Nanobody variants against a Desulfitibacter Toprim domain-containing protein

The target, a Toprim domain-containing protein from Desulfitibacter: MKKILVAVDGSDAAQKAAERALELAKALSAKITVISVAVPAPAPIHWSGTHFYYDELLERQKKQAKDLLESYKSFYEKENIQIEMIAKEGDPAEEICQAANSGDYYMVIMGSKGLTGIKRALIGSVANYVVQSCKSPVLVVK

The starting nanobody, numbered sequentially along the chain: DVQLVESGGGLVQPGGSLRLSCAASESIDRVIQLAWYRQGPGEQRELVAVILLSGATNYADSVKGRFTISRDNAKNMVYLLMSNLRPEDTAVYYCNRYGGTPWGQGTQVTVSS

Predicted starting complex, target first:
Amino acid sequence: MKKILVAVDGSDAAQKAAERALELAKALSAKITVISVAVPAPAPIHWSGTHFYYDELLERQKKQAKDLLESYKSFYEKENIQIEMIAKEGDPAEEICQAANSGDYYMVIMGSKGLTGIKRALIGSVANYVVQSCKSPVLVVK
Amino acid sequence: DVQLVESGGGLVQPGGSLRLSCAASESIDRVIQLAWYRQGPGEQRELVAVILLSGATNYADSVKGRFTISRDNAKNMVYLLMSNLRPEDTAVYYCNRYGGTPWGQGTQVTVSS
Repeated sequence: MKKILVAVDGSDAAQKAAERALELAKALSAKITVISVAVPAPAPIHWSGTHFYYDELLERQKKQAKDLLESYKSFYEKENIQIEMIAKEGDPAEEICQAANSGDYYMVIMGSKGLTGIKRALIGSVANYVVQSCKSPVLVVK
Repeated sequence: DVQLVESGGGLVQPGGSLRLSCAASESIDRVIQLAWYRQGPGEQRELVAVILLSGATNYADSVKGRFTISRDNAKNMVYLLMSNLRPEDTAVYYCNRYGGTPWGQGTQVTVSS
């Protein structure tokens, strides 16, 4: 059974990527693995009163990532697609490529832009890096 | 593609309530995240509330406990129930898919004594 890796961040672009991946999964009788990469807030270089809020922020980010993946799970399960979910923390471009290269994926599907919403660029920095660096075929959905 | 039209704004006294509506031109059954944003005079547009397909919600700290986002997928509607309104809630409110474009005209909420 073919496996498709779909990288998502909850944005509209990721929504379009998830929809295209659904169409392909049906056509190929493939299963879907959804990967979400949370970018942790930088640790305070400088001590003290912000450490408590930093830990709370990290836990909030983990919960938001879990809720997001649950929504994508619901999206695919309503369409009877077999789904796996991967939650990672770190640099999105690196984590997506590591997941793609360590698994035996038929292709990687992602949106052209993420949450940063670069108004002028045609392709966001994460998608551009993944296209250049991943060994699996990459489909960027606009 | 999907058009989102905001309504329900108006003039209200501090402490009052309003319910904003957002009508989608197409089905929202598969839309992962829907959001309300607002933009005050001379300010940048800011995220107010998010609702996911799973039903999970998230709110800006400034509105927690006062605002409630909901979605009715059968009616293709997103709502924002605003309670205990304050003058600083005065803004044009926008509904959109999270991170989406383009923006609608929005609906004006004015909180004034």

Every structure and binding outcome described here was computed, and none was measured.

Following V31I, the binder was predicted to bind more weakly. V31, in CDR1, only grazed target Q15, and the isoleucine variant could not be placed reliably. So slight a contact does not explain the loss. The starting design remained the running best.

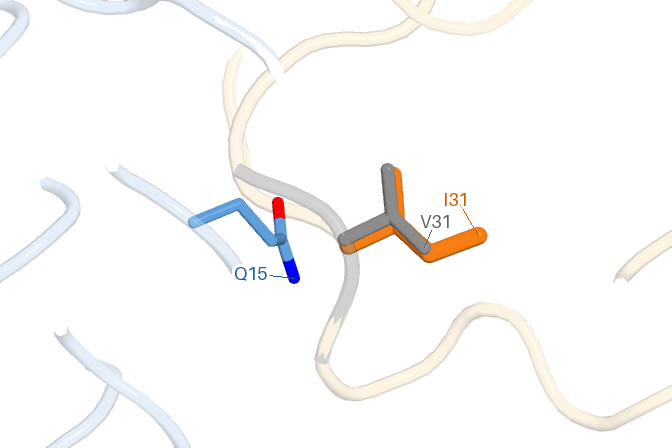
V31I beside target Q15, with the old side chain gray, the new one orange and target residues blue. Throughout, dashed lines are the polar contacts of just the one model drawn; a bond that most other predictions lack is treated as absent in the text.

The predicted affinity of S54L/R97N/G99R came out far behind, with no dependable pose. S54 in CDR2 had hydrogen-bonded to target S71, while in CDR3, R97 had formed a salt bridge with target D12 and G99 had brushed it. Losing the hydroxyl or the charge could have hurt, but these swaps were not separated.

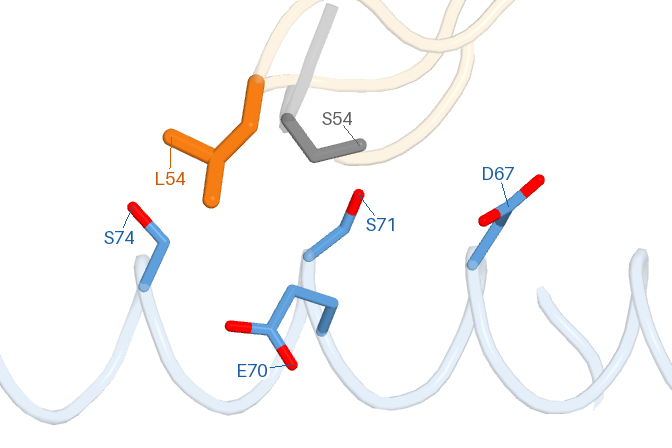
S54L, overlaid on the earlier pose, with target D67, E70, S71 and S74.

When S54T was introduced, the modelled complex was much tighter. Threonine kept a hydrogen bond to target S71 and added packing against E70 and S71. Its extra methyl probably filled space along this helix while the hydroxyl went on doing serine's job. This became the running best.

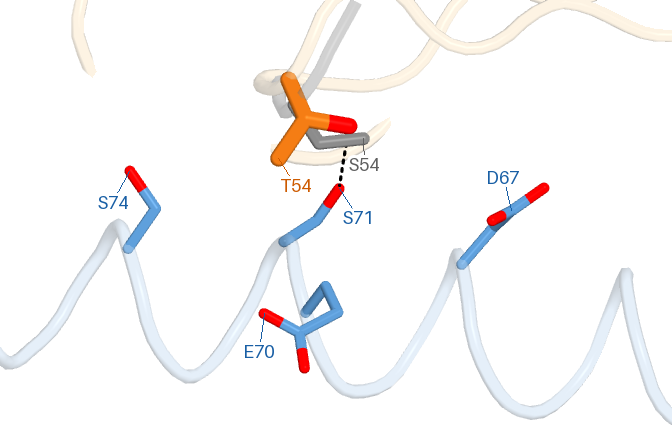
S54T with target D67, E70, S71 and S74.

The R30D/V31T/Y98T variant lost a great deal of predicted affinity, and its placement was uncertain. Binder R30 had hydrogen-bonded through its backbone to target Q15, lain against F75 and paired with E79, which an aspartate would be expected to repel. The swaps also altered V31, at the edge of Q15, and Y98, which contacted target D12 and L115, so charge reversal was only one suspect.

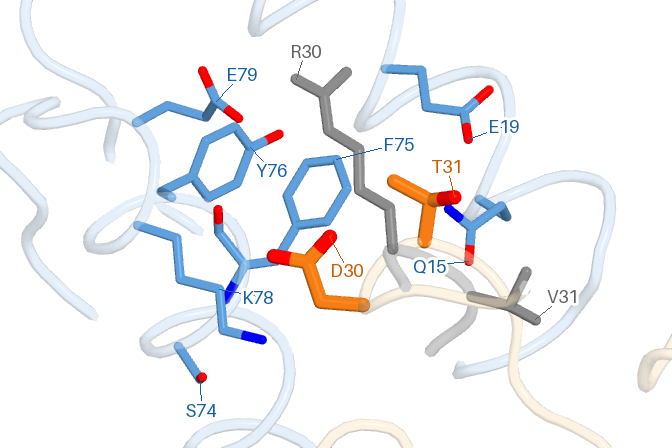
R30D and V31T, overlaid on the earlier pose, with target residues including Q15, F75 and E79.

For Y98G, the computed outcome was essentially flat. The ring's packing on target L115 disappeared, but the main-chain hydrogen bond to D12 survived, as it needs no side chain. Binder Q33 gained a hydrogen bond to the backbone of target G10, and binder R97 shifted its packing from D12 to Q15. The ring seemed dispensable, though the running best stood.

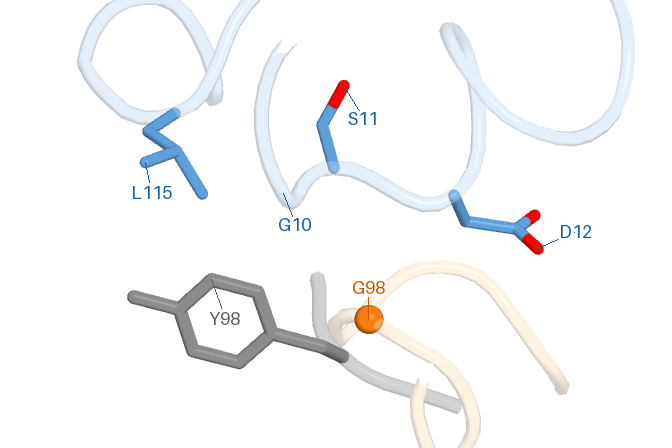
Y98G with target G10, S11, D12 and L115.

The Y98G/G99N/T101V variant was predicted to engage the target more strongly than the running best did. G98 again held the backbone of target D12, and Q33 again bonded to G10. N99 hydrogen-bonded to the backbone of target L115, where glycine had only skimmed D12, and position 101 made no steady contact before or after. Since Y98G alone was neutral, the new amide bond is a plausible contributor, although it was not isolated. All three swaps were carried forward.

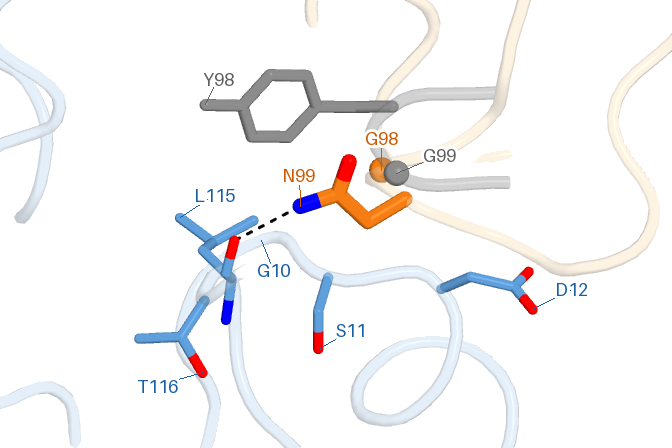
Y98G and G99N with target G10, S11, D12, L115 and T116.

Following A56I, predicted binding was far weaker, and no reliable pose emerged. A56 in CDR2 had rested against target D67. A bulky, branched hydrocarbon probably had too little room against that acidic helix residue.

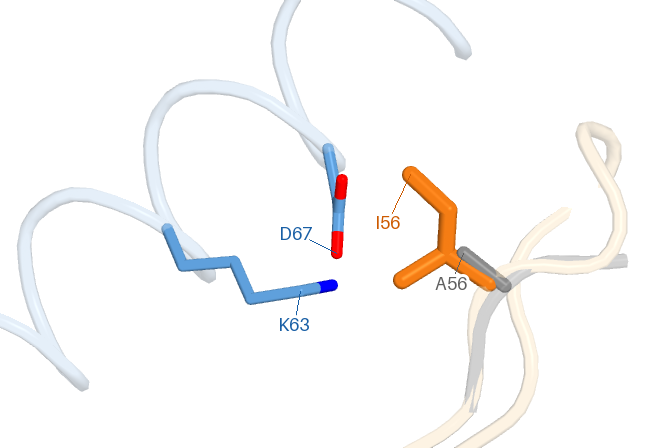
A56I, overlaid on the earlier pose, with target K63 and D67.

The computed affinity of I32T fell far behind the running best, without a convincing placement. I32 in CDR1 had hydrogen-bonded through its backbone to target Q15 and nestled among Q15, S71, Y72 and F75. Threonine is also branched, but it is smaller and more polar, which probably suited this partly aromatic patch poorly.

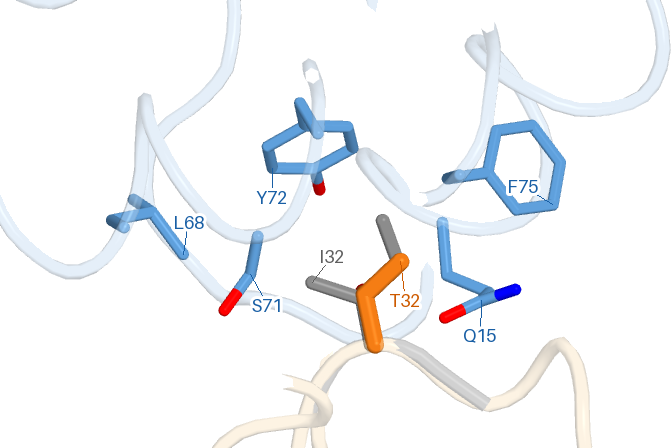
I32T, overlaid on the earlier pose, with target Q15, L68, S71, Y72 and F75.

With I32L/L52G/L53I, the predicted complex was much weaker and its geometry uncertain. Besides reshaping I32, this removed the CDR2 side chain of L52, which lay on target D67 and L68, and changed the branching of L53, which lay on S74 and F75. Much of the hydrophobic contact was disturbed at once, so no single swap can be blamed.

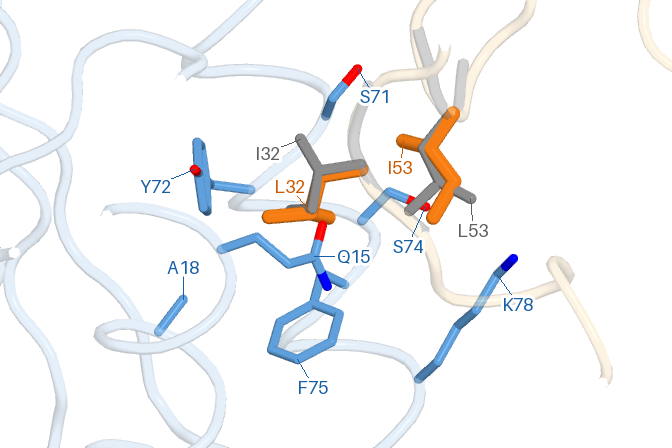
I32L and L53I, overlaid on the earlier pose, with target residues including S71, Y72, S74 and F75.

The R97Y variant lost much of its predicted affinity and had no trustworthy pose. Binder R97 had packed against target D12 and Q15 and formed salt bridges with D12 and E19. A neutral ring cannot pair with these carboxylates, which suggests that the charge mattered.

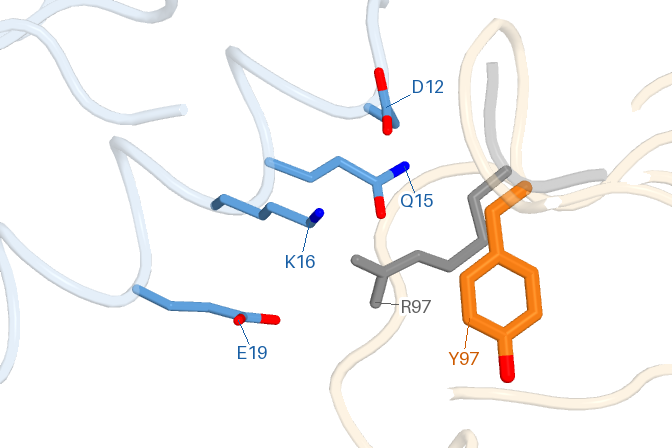
R97Y with target D12, Q15, K16 and E19.

For Q33R, the computed outcome was positive for binding. This CDR1 position still packed on the target's G10 loop but gave up its hydrogen bond to that backbone. Binder I32 also stopped packing on Q15, and R97 on D12. These contacts do not explain the gain, but the variant became the running best.

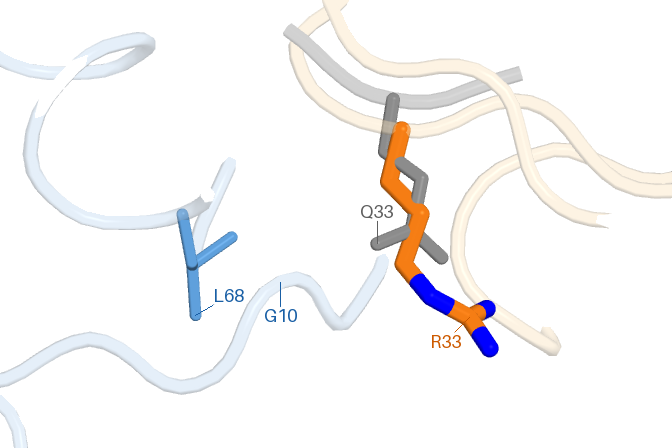
Q33R with target G10 and L68.

R30G/L52I/G100Y was predicted to engage the target far less strongly, and could not be positioned with confidence. It stripped away the side chain that R30 laid on target F75, reshaped L52 against D67 and L68, and put a ring where G100 had just reached D12. Lost packing or crowding could each account for the result.

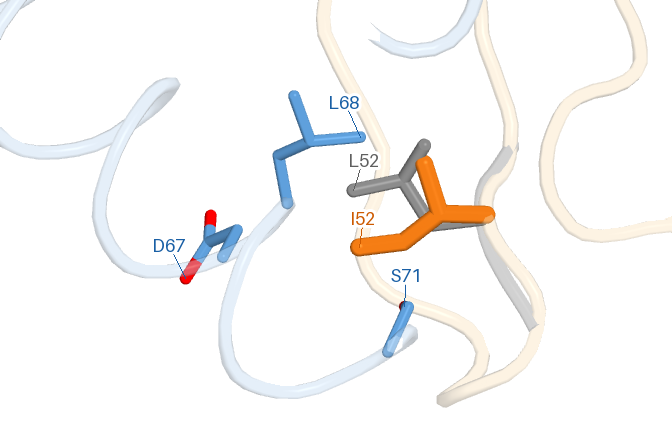
L52I, overlaid on the earlier pose, with target D67, L68 and S71.

Following V31L/R97Y/G98S, modelled binding was much weaker. L31 grazed target Q15 as valine had. S98 packed on target D12 and bonded to its backbone, replacing glycine's main-chain pairing. Y97 made only glancing contact with D12, without arginine's salt bridge or packing on Q15. Given the earlier result for R97Y alone, that swap was the likeliest cause.

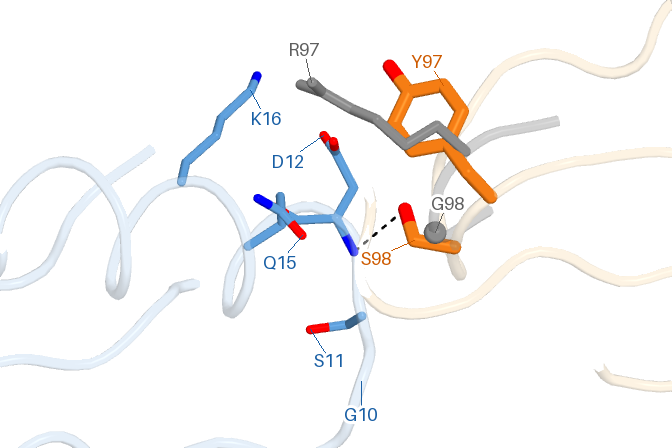
G98S and R97Y with target G10, S11, D12, Q15 and K16.

The predicted affinity of I32T, now on the background carrying R33, again came out far behind, with no settled pose. Isoleucine was still packing on target S71, Y72 and F75, and the repeat strengthened the inference that this site needs nonpolar bulk.

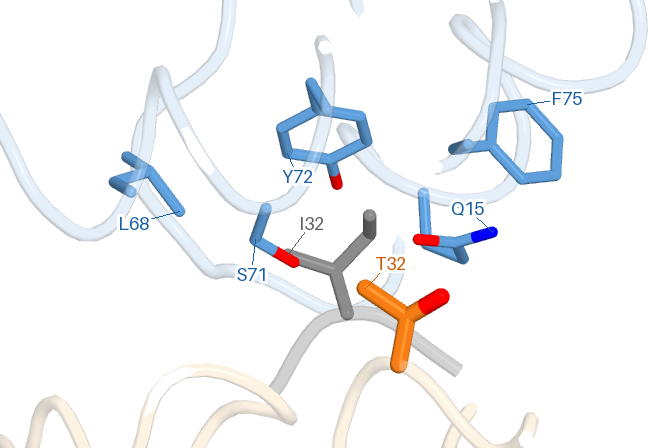
I32T with target Q15, L68, S71, Y72 and F75.

When T54G/G100A/V101G was introduced, the computed complex was far weaker. G54 scarcely reached target S71, losing threonine's hydrogen bonding and its packing on E70 and S71. In CDR3, positions 100 and 101 lost their light contacts with target D12 and K119, and G98 lost its main-chain bond to D12. Binder I32 regained packing on Q15, evidently too little to compensate.

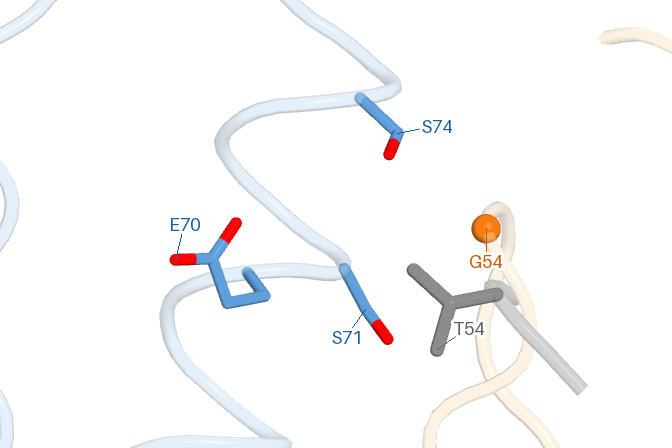
T54G with target E70, S71 and S74.

The T54A/G100A/V101G variant lost predicted affinity against the running best. A54 kept the packing on target E70 and S71 and the backbone hydrogen bond, but lacked the hydroxyl, and positions 100 and 101 again made no steady contact. The pose shifted: binder R30 and I32 lost their bonds to Q15, R30 left F75, and D29 and R30 picked up target K78. This variant differed from the previous one only at position 54 and lost less, suggesting that even a methyl there helps.

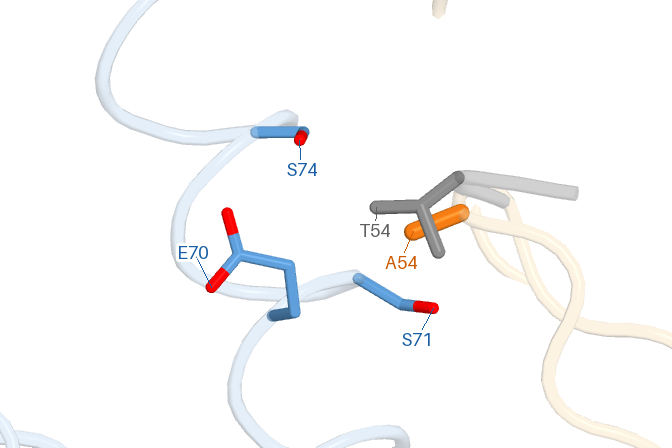
T54A with target E70, S71 and S74.

For G98R, the computed outcome was strongly negative, with no reliable placement. G98 had paired its main chain with that of target D12. Tyrosine had fitted here in an earlier background, so size alone is a doubtful explanation. Another positive charge beside binder R97 and near target K16 may have been unfavorable.

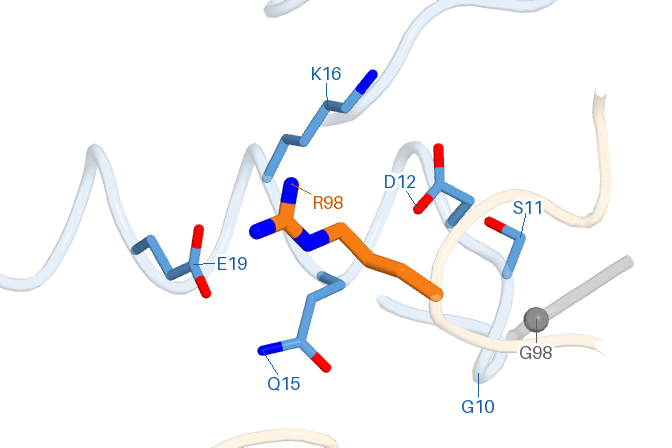
G98R, overlaid on the earlier pose, with target G10, S11, D12, Q15, K16 and E19.

The best design overall carried Q33R/S54T/Y98G/G99N/T101V. It had a confidently modelled interface and was predicted to bind far better than the start.

Its sequence: DVQLVESGGGLVQPGGSLRLSCAASESIDRVIRLAWYRQGPGEQRELVAVILLTGATNYADSVKGRFTISRDNAKNMVYLLMSNLRPEDTAVYYCNRGNGVPWGQGTQVTVSS

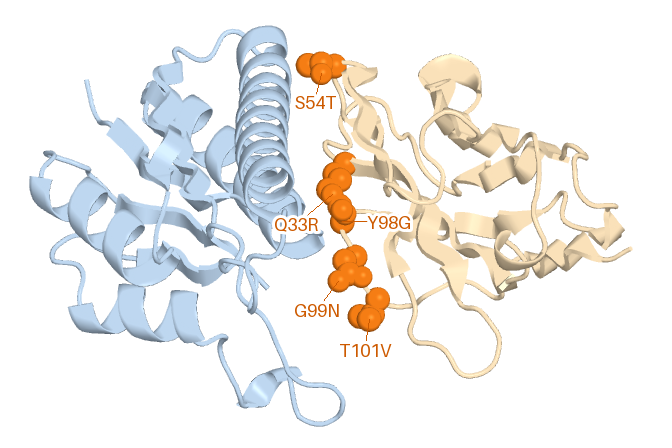
The whole final complex, with the target pale blue, the binder pale orange and side chains that differ from the start as orange spheres.

The predictions favor a binder that covers the target helix from D67 to F75 while holding D12 and Q15. On the helix, they favor isoleucine at binder position 32 against Y72 and F75, a small residue at 56 against D67, and threonine at 54, offering both a hydroxyl and a methyl beside S71. Leucines at 52 and 53 and arginine at 30 supplied further packing, although they were changed only in combinations. Binder N58 and D61 added polar contacts with target Q64 and R60 but were never varied.

At the other end, the predictions favor arginine at 97 to pair with target D12, and a residue at 98, such as glycine, that preserves the main-chain bond. Arginine at 33 was preferred for unclear reasons, and N99 and V101 were favored only as part of a group. The changes to avoid are a smaller polar residue at 32, bulk at 56, glycine at 54, tyrosine at 97, arginine at 98 and, less severely, isoleucine at 31.